# Fitting a Minibinder to an ArsC Family Protein

An exposed strand poses a double chemical problem. Its backbone offers hydrogen bonds with strict geometry, while the oily side chains around it need a partner of complementary shape. That was the site on our target, an ArsC family protein, and we approached it with an 82-residue minibinder.

The target sequence was: MQPPTAKELSAWQKQSGLPLKRYFNTSGLQYRALGLKERLPEMTEREQLELLAADGMLVKRPILVTDTAVLVGFRETEWEGML

The starting binder was: SEEERKELLNLLKEAHATKFSPEETKHLIVFLAKMIKKGEVDPEILEKYLKVTPIPTPNSTVYIIPIPLKGKFVREYIFHPN

The predicted pose of the binder on its target:
Amino acid sequence: MQPPTAKELSAWQKQSGLPLKRYFNTSGLQYRALGLKERLPEMTEREQLELLAADGMLVKRPILVTDTAVLVGFRETEWEGML
Amino acid sequence: SEEERKELLNLLKEAHATKFSPEETKHLIVFLAKMIKKGEVDPEILEKYLKVTPIPTPNSTVYIIPIPLKGKFVREYIFHPN
């Protein structure tokens, strides 16, 4: 099993309807080290997806994947409602 | 907190030893996800009590935790806390 591919992340993003920024671990060391707060607004969606696929440290955790929903990052009311 | 970590450990031990009901499974998923968000989950505890799949990458380890729930499966990606 490999880290999420850009194709898988794109499918999850479309299924969840969440902004792609939500998939980034914005409090993480790698996010800060790459200066992504300033860079993301200038990157295309494809570039962002490829970046997330290349470095699992950038991906927000946990992600819940079910047959009907994809939830990114833990939010208690959202997760309780979907389970 | 230390009390929450002890509660998680006890819950994982119980889940390892017995089959959980759907409600117990939901509680486990929510509590585990909360603790993962807080960065208070030791991956070695997950590996000991759950059937996780650790996937090493150059910059991280991705853990996949398949917890089935009533005709659903749950994949959870857990990256080692910073």

Every gain, loss and tie, like every structure, was a computational estimate rather than a measurement. Each mutant was made from the current lead and compared with it, beginning with this starting design.

## The second helix and the strand pairing

The first mutant changed binder Lys34 to Leu, Arg75 to Glu and Asn82 to Ser. Lys34, in the second helix, lay against target Phe74 and formed a salt bridge with target Glu76. Arg75, in the third strand, paired its backbone with target Val65, and the terminal Asn82 grazed target Arg61.

Once these substitutions were introduced, the design became a weaker binder by prediction. No reliable bound arrangement emerged, so I could not assign a cause, and the starting design stayed.

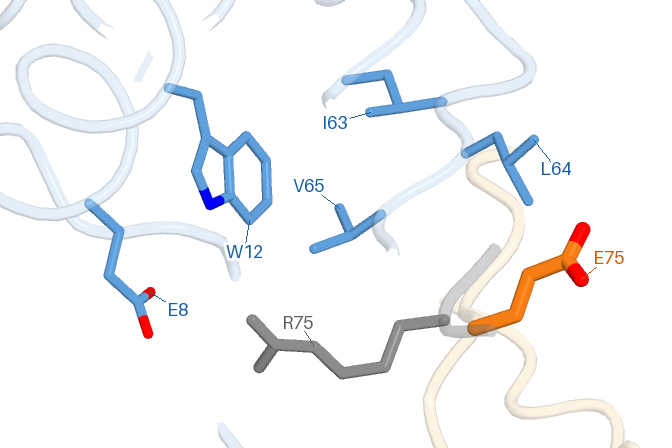
Arg75 to Glu is overlaid on the earlier design's pose, with the old side chain gray, the new one orange, and target residues including Trp12 and Val65 blue. Dashes in these pictures mark polar contacts in a single prediction; a bond that most other predictions lack is treated as absent in the text.

Next came Lys37 to Ala, Val62 to Leu and Phe73 to Ile. The binder's helical Lys37 rested on target Phe74 and hydrogen-bonded to its backbone. In the strands, Val62 brushed target Pro3, and Phe73 skimmed target Val65 through Asp67.

Predicted binding, given these substitutions, rose sharply, and all three were carried forward in the current lead. Leu62 now sat against target Pro3, Ala37 made only glancing contacts, and Ile73 had no steady partner. Binder Ile29 and Glu76 gained packing on target Leu64, while binder Lys34 lost its salt bridge. Better nonpolar fit may have outweighed the lost polar bonds, though no substitution could be credited alone.

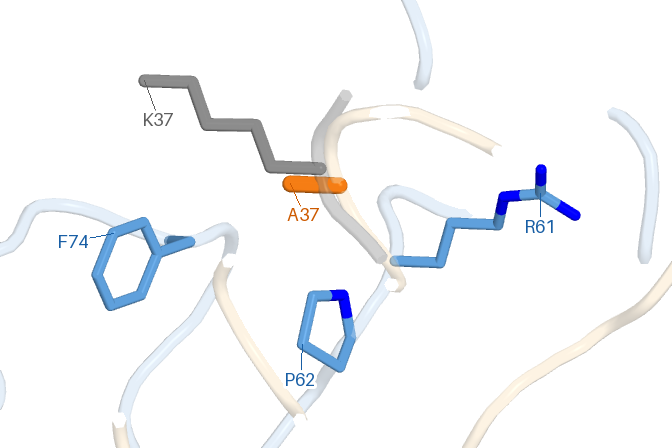
Lys37 to Ala is shown with target Arg61, Pro62 and Phe74.

## The target's amino terminus and the sheet

In the binder's first strand, Ile55 covered target Met1 and Pro3. With Ile55 to Asp applied, modelled binding was greatly reduced. The aspartate merely brushed target Gln2. A short, charged side chain prefers water, and probably made a poor cover for methionine and proline.

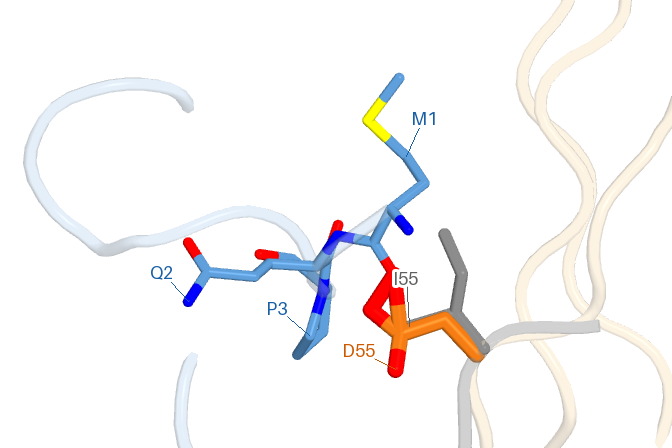
Ile55 to Asp is shown with target Met1, Gln2 and Pro3.

Another mutant combined Val30 to Gly, Asn59 to Ser and Glu76 to Asp. The binder's helical Val30 touched target Phe74 and Glu80, its loop residue Asn59 hydrogen-bonded to target Asp55, and its third-strand Glu76 lay across target Pro62, Leu64 and Trp79.

My read on the prediction: probably a large loss in affinity. The binder could not be placed with confidence. All three side chains had shrunk, and glycine can loosen a helix, but these remained guesses at a cause.

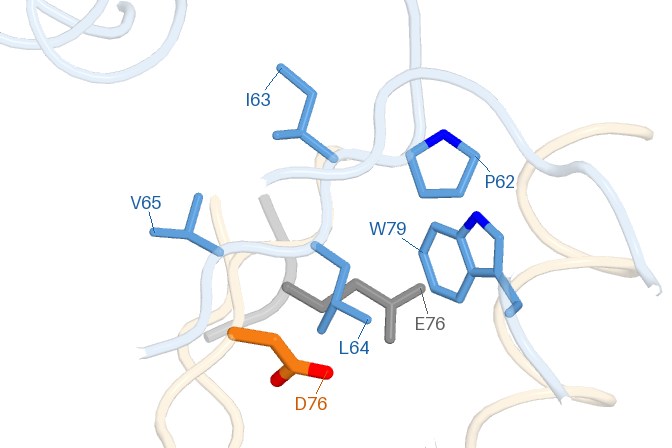
Binder Glu76 to Asp appears beside target Pro62, Leu64 and Trp79.

Then came Ile55 to Val, Tyr77 to Phe and Phe79 to Leu. Ile55 covered the target's amino terminus. In the third strand, Tyr77 contacted target Trp12 and Val65 and paired with the backbone of target Ile63. Phe79 nestled among target Pro4, Gly56 and Val59, its backbone bonded to target Arg61.

In this mutant, the binder's computed hold was much weaker. Val55 kept its partners, but Phe77 and Leu79 scarcely reached the target. I inferred that the end of the strand had loosened, conservative as the substitutions looked.

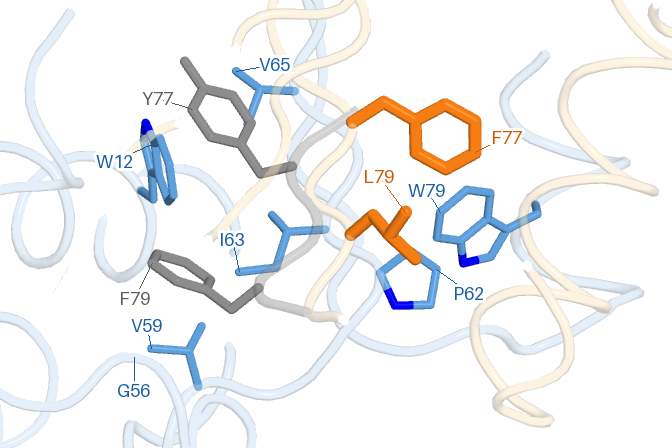
Tyr77 to Phe and Phe79 to Leu appear with target Trp12, Gly56, Val59 and Ile63.

The following mutant carried Ile55 to Lys, Lys72 to Arg and His80 to Glu. Ile55 sat on target Met1 and Pro3. In the third strand, Lys72 formed a salt bridge with target Asp67, and His80 grazed target Arg61.

These substitutions sent predicted binding far below the current lead's. Arg72 kept the bridge and Glu80 added one to target Arg61, but Lys55 found no stable contact. The extra charge pair apparently could not make up for lost hydrophobic packing.

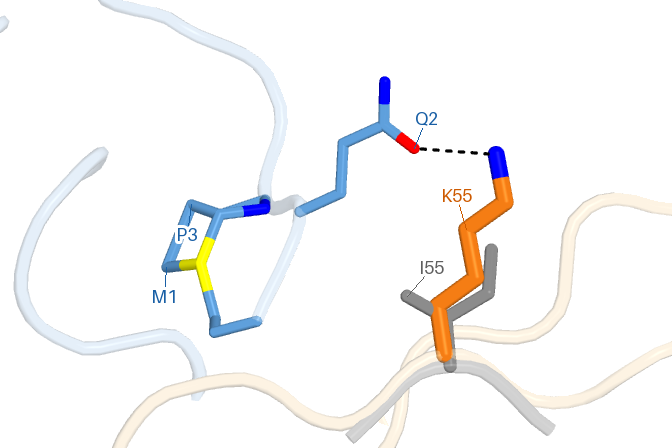
Ile55 to Lys is shown with target Met1, Gln2 and Pro3.

## Around the target's aromatic residues

Gly39 to Trp arrived with Tyr77 to Met and Phe79 to Asn. The binder's loop glycine had no regular partner, whereas Tyr77 leaned on target Trp12 and Val65, and Phe79 on target Pro4, Gly56 and Val59.

Once these were introduced, the design became a far weaker binder in the model. Yet every new residue made contact: Trp39 with target Arg61, Met77 with target Pro4 and Trp12, and Asn79 with target Met57, Arg61 and the Gly56 backbone. Perhaps these could not replace the broad surfaces of the original rings.

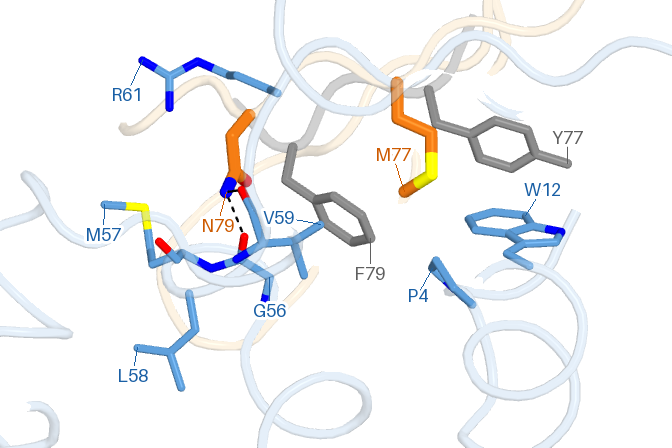
Tyr77 to Met and Phe79 to Asn appear with target Pro4, Trp12, Gly56, Met57 and Arg61.

Back on the helix, Val30 to Tyr replaced a side chain touching target Phe74 and Glu80. Computed binding, given this substitution, stayed about level, and the current lead kept valine.

The tyrosine retained both partners, reached target Glu76 and Trp79, and hydrogen-bonded to target Glu80, while binder Thr57 left target Pro3. There seemed to be room for a ring, but no net reward.

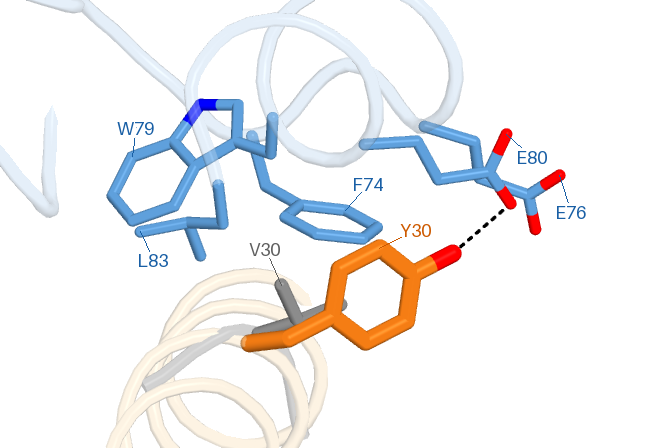
Val30 to Tyr is shown with target Phe74, Glu76, Trp79 and Glu80.

Leu69 to Gln, Lys72 to Arg and Tyr77 to Arg followed. Leu69, in the second strand, skimmed target Leu83, Lys72 paired with target Asp67, and Tyr77 lay against target Trp12 and Val65.

With these applied, binding was expected to be severely reduced, and the model settled on no trustworthy complex. A charge in the tyrosine's largely nonpolar surroundings was a plausible cause, though it was not tested alone.

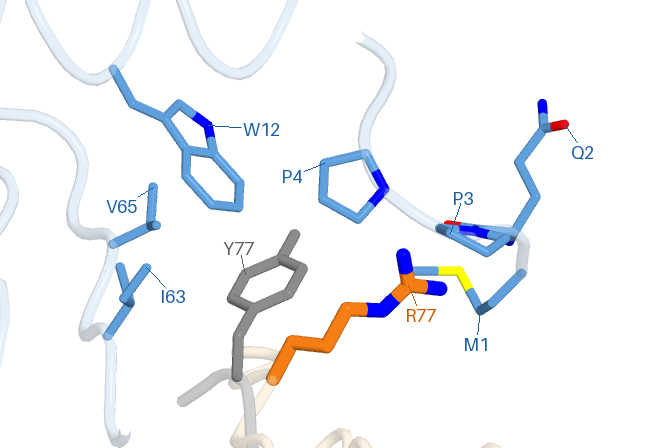
Tyr77 to Arg is overlaid on the earlier design's pose near target Pro4, Trp12, Ile63 and Val65.

## The third strand and the neighboring helix

Binder Val74, in the third strand, rested on target Leu64 and Thr66. My read on the calculation for Val74 to Leu: probably a loss in affinity.

Leucine kept only target Thr66, and binder Glu76 also lost target Leu64. Valine's compact, beta-branched shape suits strands and likely fitted this spot better.

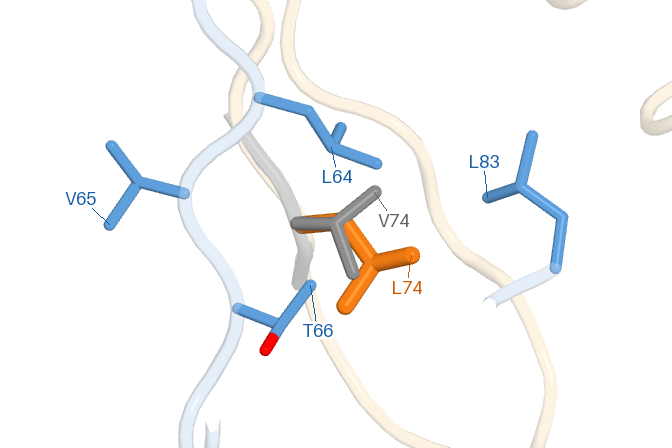
Val74 to Leu is shown with target Leu64, Val65, Thr66 and Leu83.

Lys34 to Tyr altered a helical residue that still lay against target Phe74. In this mutant, the binder's predicted hold was far weaker.

No dependable structure was available to explain why. Lysine's flexible chain may have fitted where a rigid ring could not.

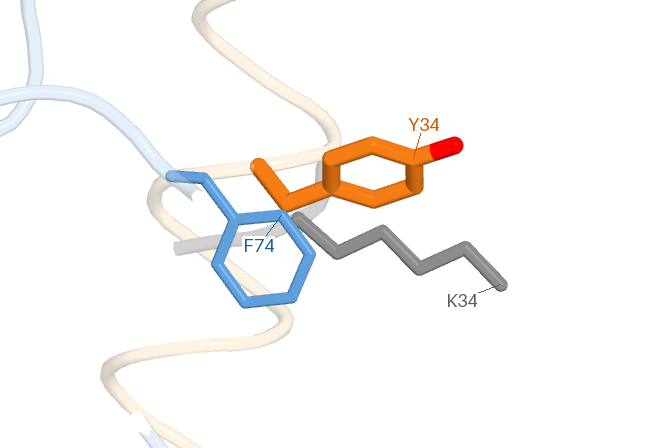
Lys34 to Tyr is overlaid on the earlier design's pose beside target Phe74.

Phe79 to Gly removed the binder ring lying among target Pro4, Gly56 and Val59. That substitution put modelled binding far below the current lead's.

The backbone hydrogen bond to target Arg61 survived, but the ring's packing vanished. Because this substitution came alone, it argued that phenylalanine itself mattered, probably by filling space and steadying the strand.

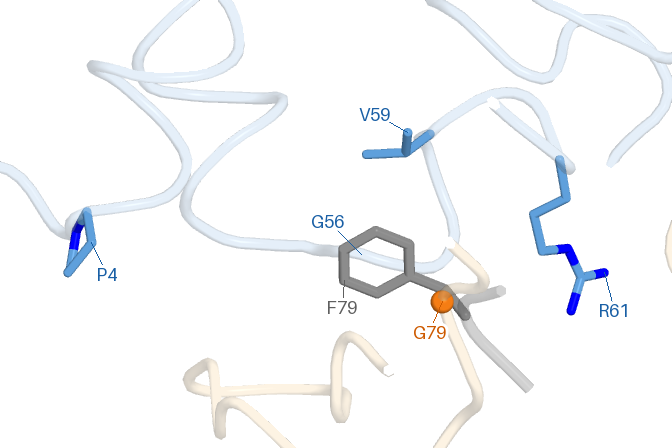
Phe79 to Gly is shown with target Pro4, Gly56, Val59 and Arg61.

The next mutant joined Ala33 to Gly, Lys38 to Glu and His80 to Gly. On the helix, Ala33 tucked against target Phe74 and Trp79, while Lys38 had no consistent contact. His80 lightly met target Arg61.

Once these were introduced, the design became a much weaker binder by prediction. Gly33 hardly reached the aromatic pair, Glu38 stayed unengaged, and Gly80 remained peripheral. Losing alanine's methyl group could have cost both packing and helix stability, although the other substitutions may have contributed.

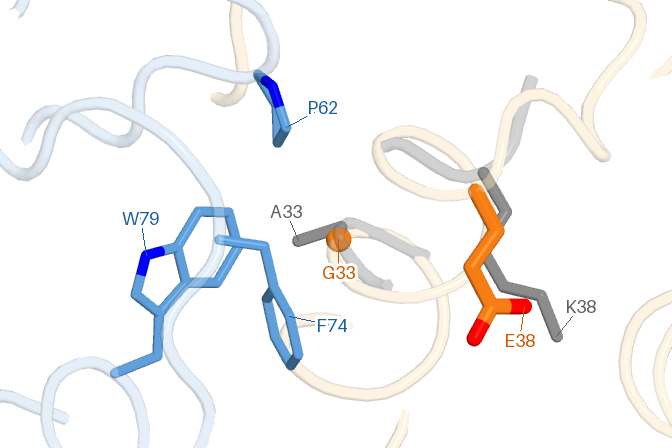
Ala33 to Gly and Lys38 to Glu appear with target Pro62, Phe74 and Trp79.

## The loops and the strand between them

In a binder loop, Asn59 to Met replaced a hydrogen-bonding partner of target Asp55. Predicted binding, given this substitution, dropped steeply.

Methionine settled against target Met57 instead, and binder Glu76 lost target Pro62. The oily contact was apparently a poor exchange for an amide that could satisfy a carboxylate.

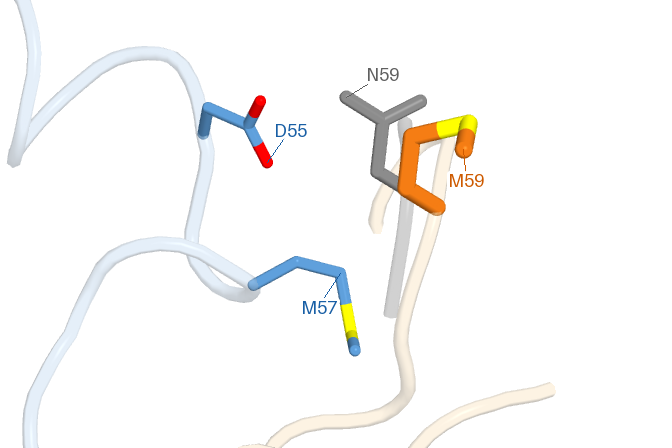
Asn59 to Met is shown with target Asp55 and Met57.

Lys26 to Leu came with Arg75 to Trp and Tyr77 to Ile. The helical Lys26 touched target Leu83 and bonded to its backbone. Arg75 and Tyr77 paired with the target strand at Val65 and Ile63.

With these applied, computed binding was greatly reduced. The binder's placement was too uncertain to interpret, although the outcome matched every other mutant that had replaced Tyr77.

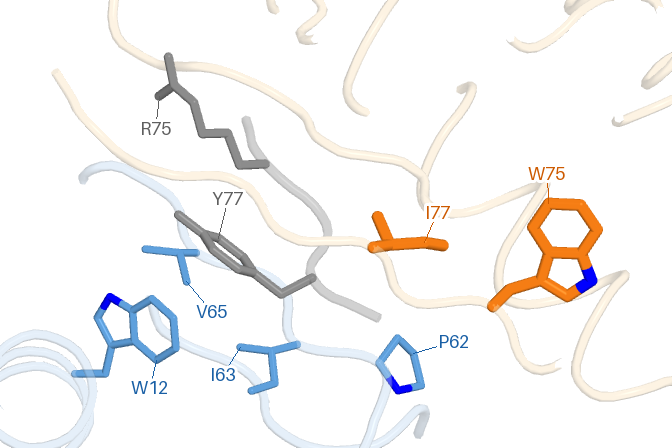
Tyr77 to Ile and Arg75 to Trp appear with target Trp12, Pro62, Ile63 and Val65.

Binder Glu76 lay across target Pro62, Leu64 and Trp79. My read on the prediction for Glu76 to Ile: probably a gain in affinity. This mutant became the current lead.

Ile76 only brushed target Pro62, Ile63 and Leu64. Binder Ile78 gained packing on target Arg61, while binder Ile29 lost target Leu64, so contacts alone did not explain the gain. Isoleucine may have stabilized the strand or avoided the cost of holding a charge against a nonpolar patch.

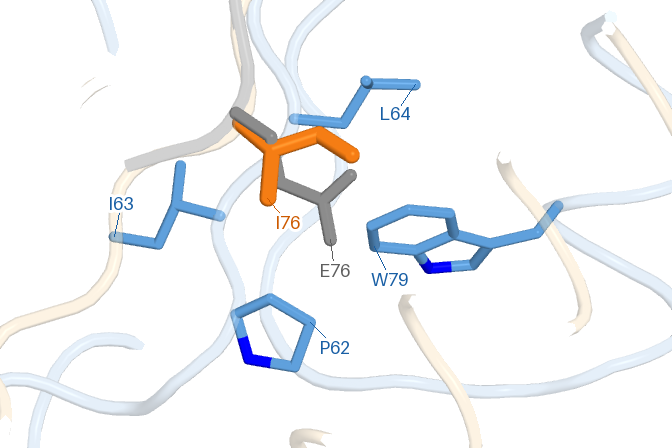
Binder Glu76 to Ile is shown with target Pro62, Ile63, Leu64 and Trp79.

On that background came Ile64 to His, Arg75 to Phe and Pro81 to Tyr. The second strand's Ile64 touched target Met1, Arg75 paired with target Val65, and the loop residue Pro81 rested on target Met57 and Arg61.

In this mutant, the binder's modelled hold was much weaker. His64 and Phe75 preserved their positions' contacts, while Tyr81 kept only target Met57. Those modest shifts did not readily explain so large a loss. Added polarity at position 64 or the loss of proline's rigidity might have contributed.

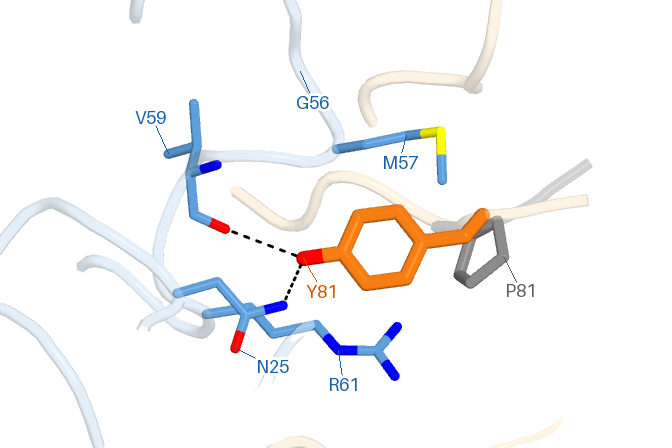
Pro81 to Tyr is shown with target Gly56, Met57, Val59 and Arg61.

## The whole interface

The best design overall carried Lys37 to Ala, Val62 to Leu, Phe73 to Ile and Glu76 to Ile. It was predicted to bind far better than the start, with a confidently modelled interface.

Its sequence was: SEEERKELLNLLKEAHATKFSPEETKHLIVFLAKMIAKGEVDPEILEKYLKVTPIPTPNSTLYIIPIPLKGKIVRIYIFHPN

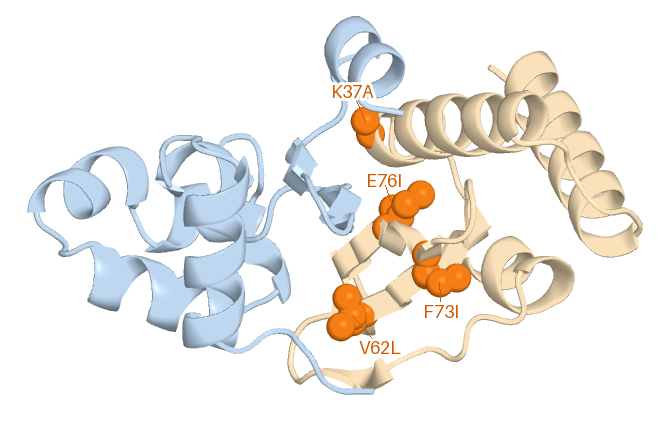
The final complex shows the target in pale blue and the binder in pale orange, with side chains that differ from the start as orange spheres.

The predictions favored a binder strand paired with the target's backbone through positions 75 and 77, bearing compact Val74, nonpolar Ile76 and the aromatic rings of Tyr77 and Phe79. They favored hydrophobic cover for target Met1 and Pro3, supplied by binder Ile55, Leu62 and Ile64, and a hydrogen-bonding Asn59 facing target Asp55. Along the helix, near target Phe74 and Trp79, the preferred design had small alanines at 33 and 37 and a flexible Lys34, while position 30 accepted valine or tyrosine.

They disfavored charge at binder position 55, tyrosine at 34, methionine at 59, leucine at 74 and glycine in place of packing side chains, although some of that evidence came from combined substitutions. Extra contacts were no guarantee of better predicted binding, particularly when existing packing was lost alongside them.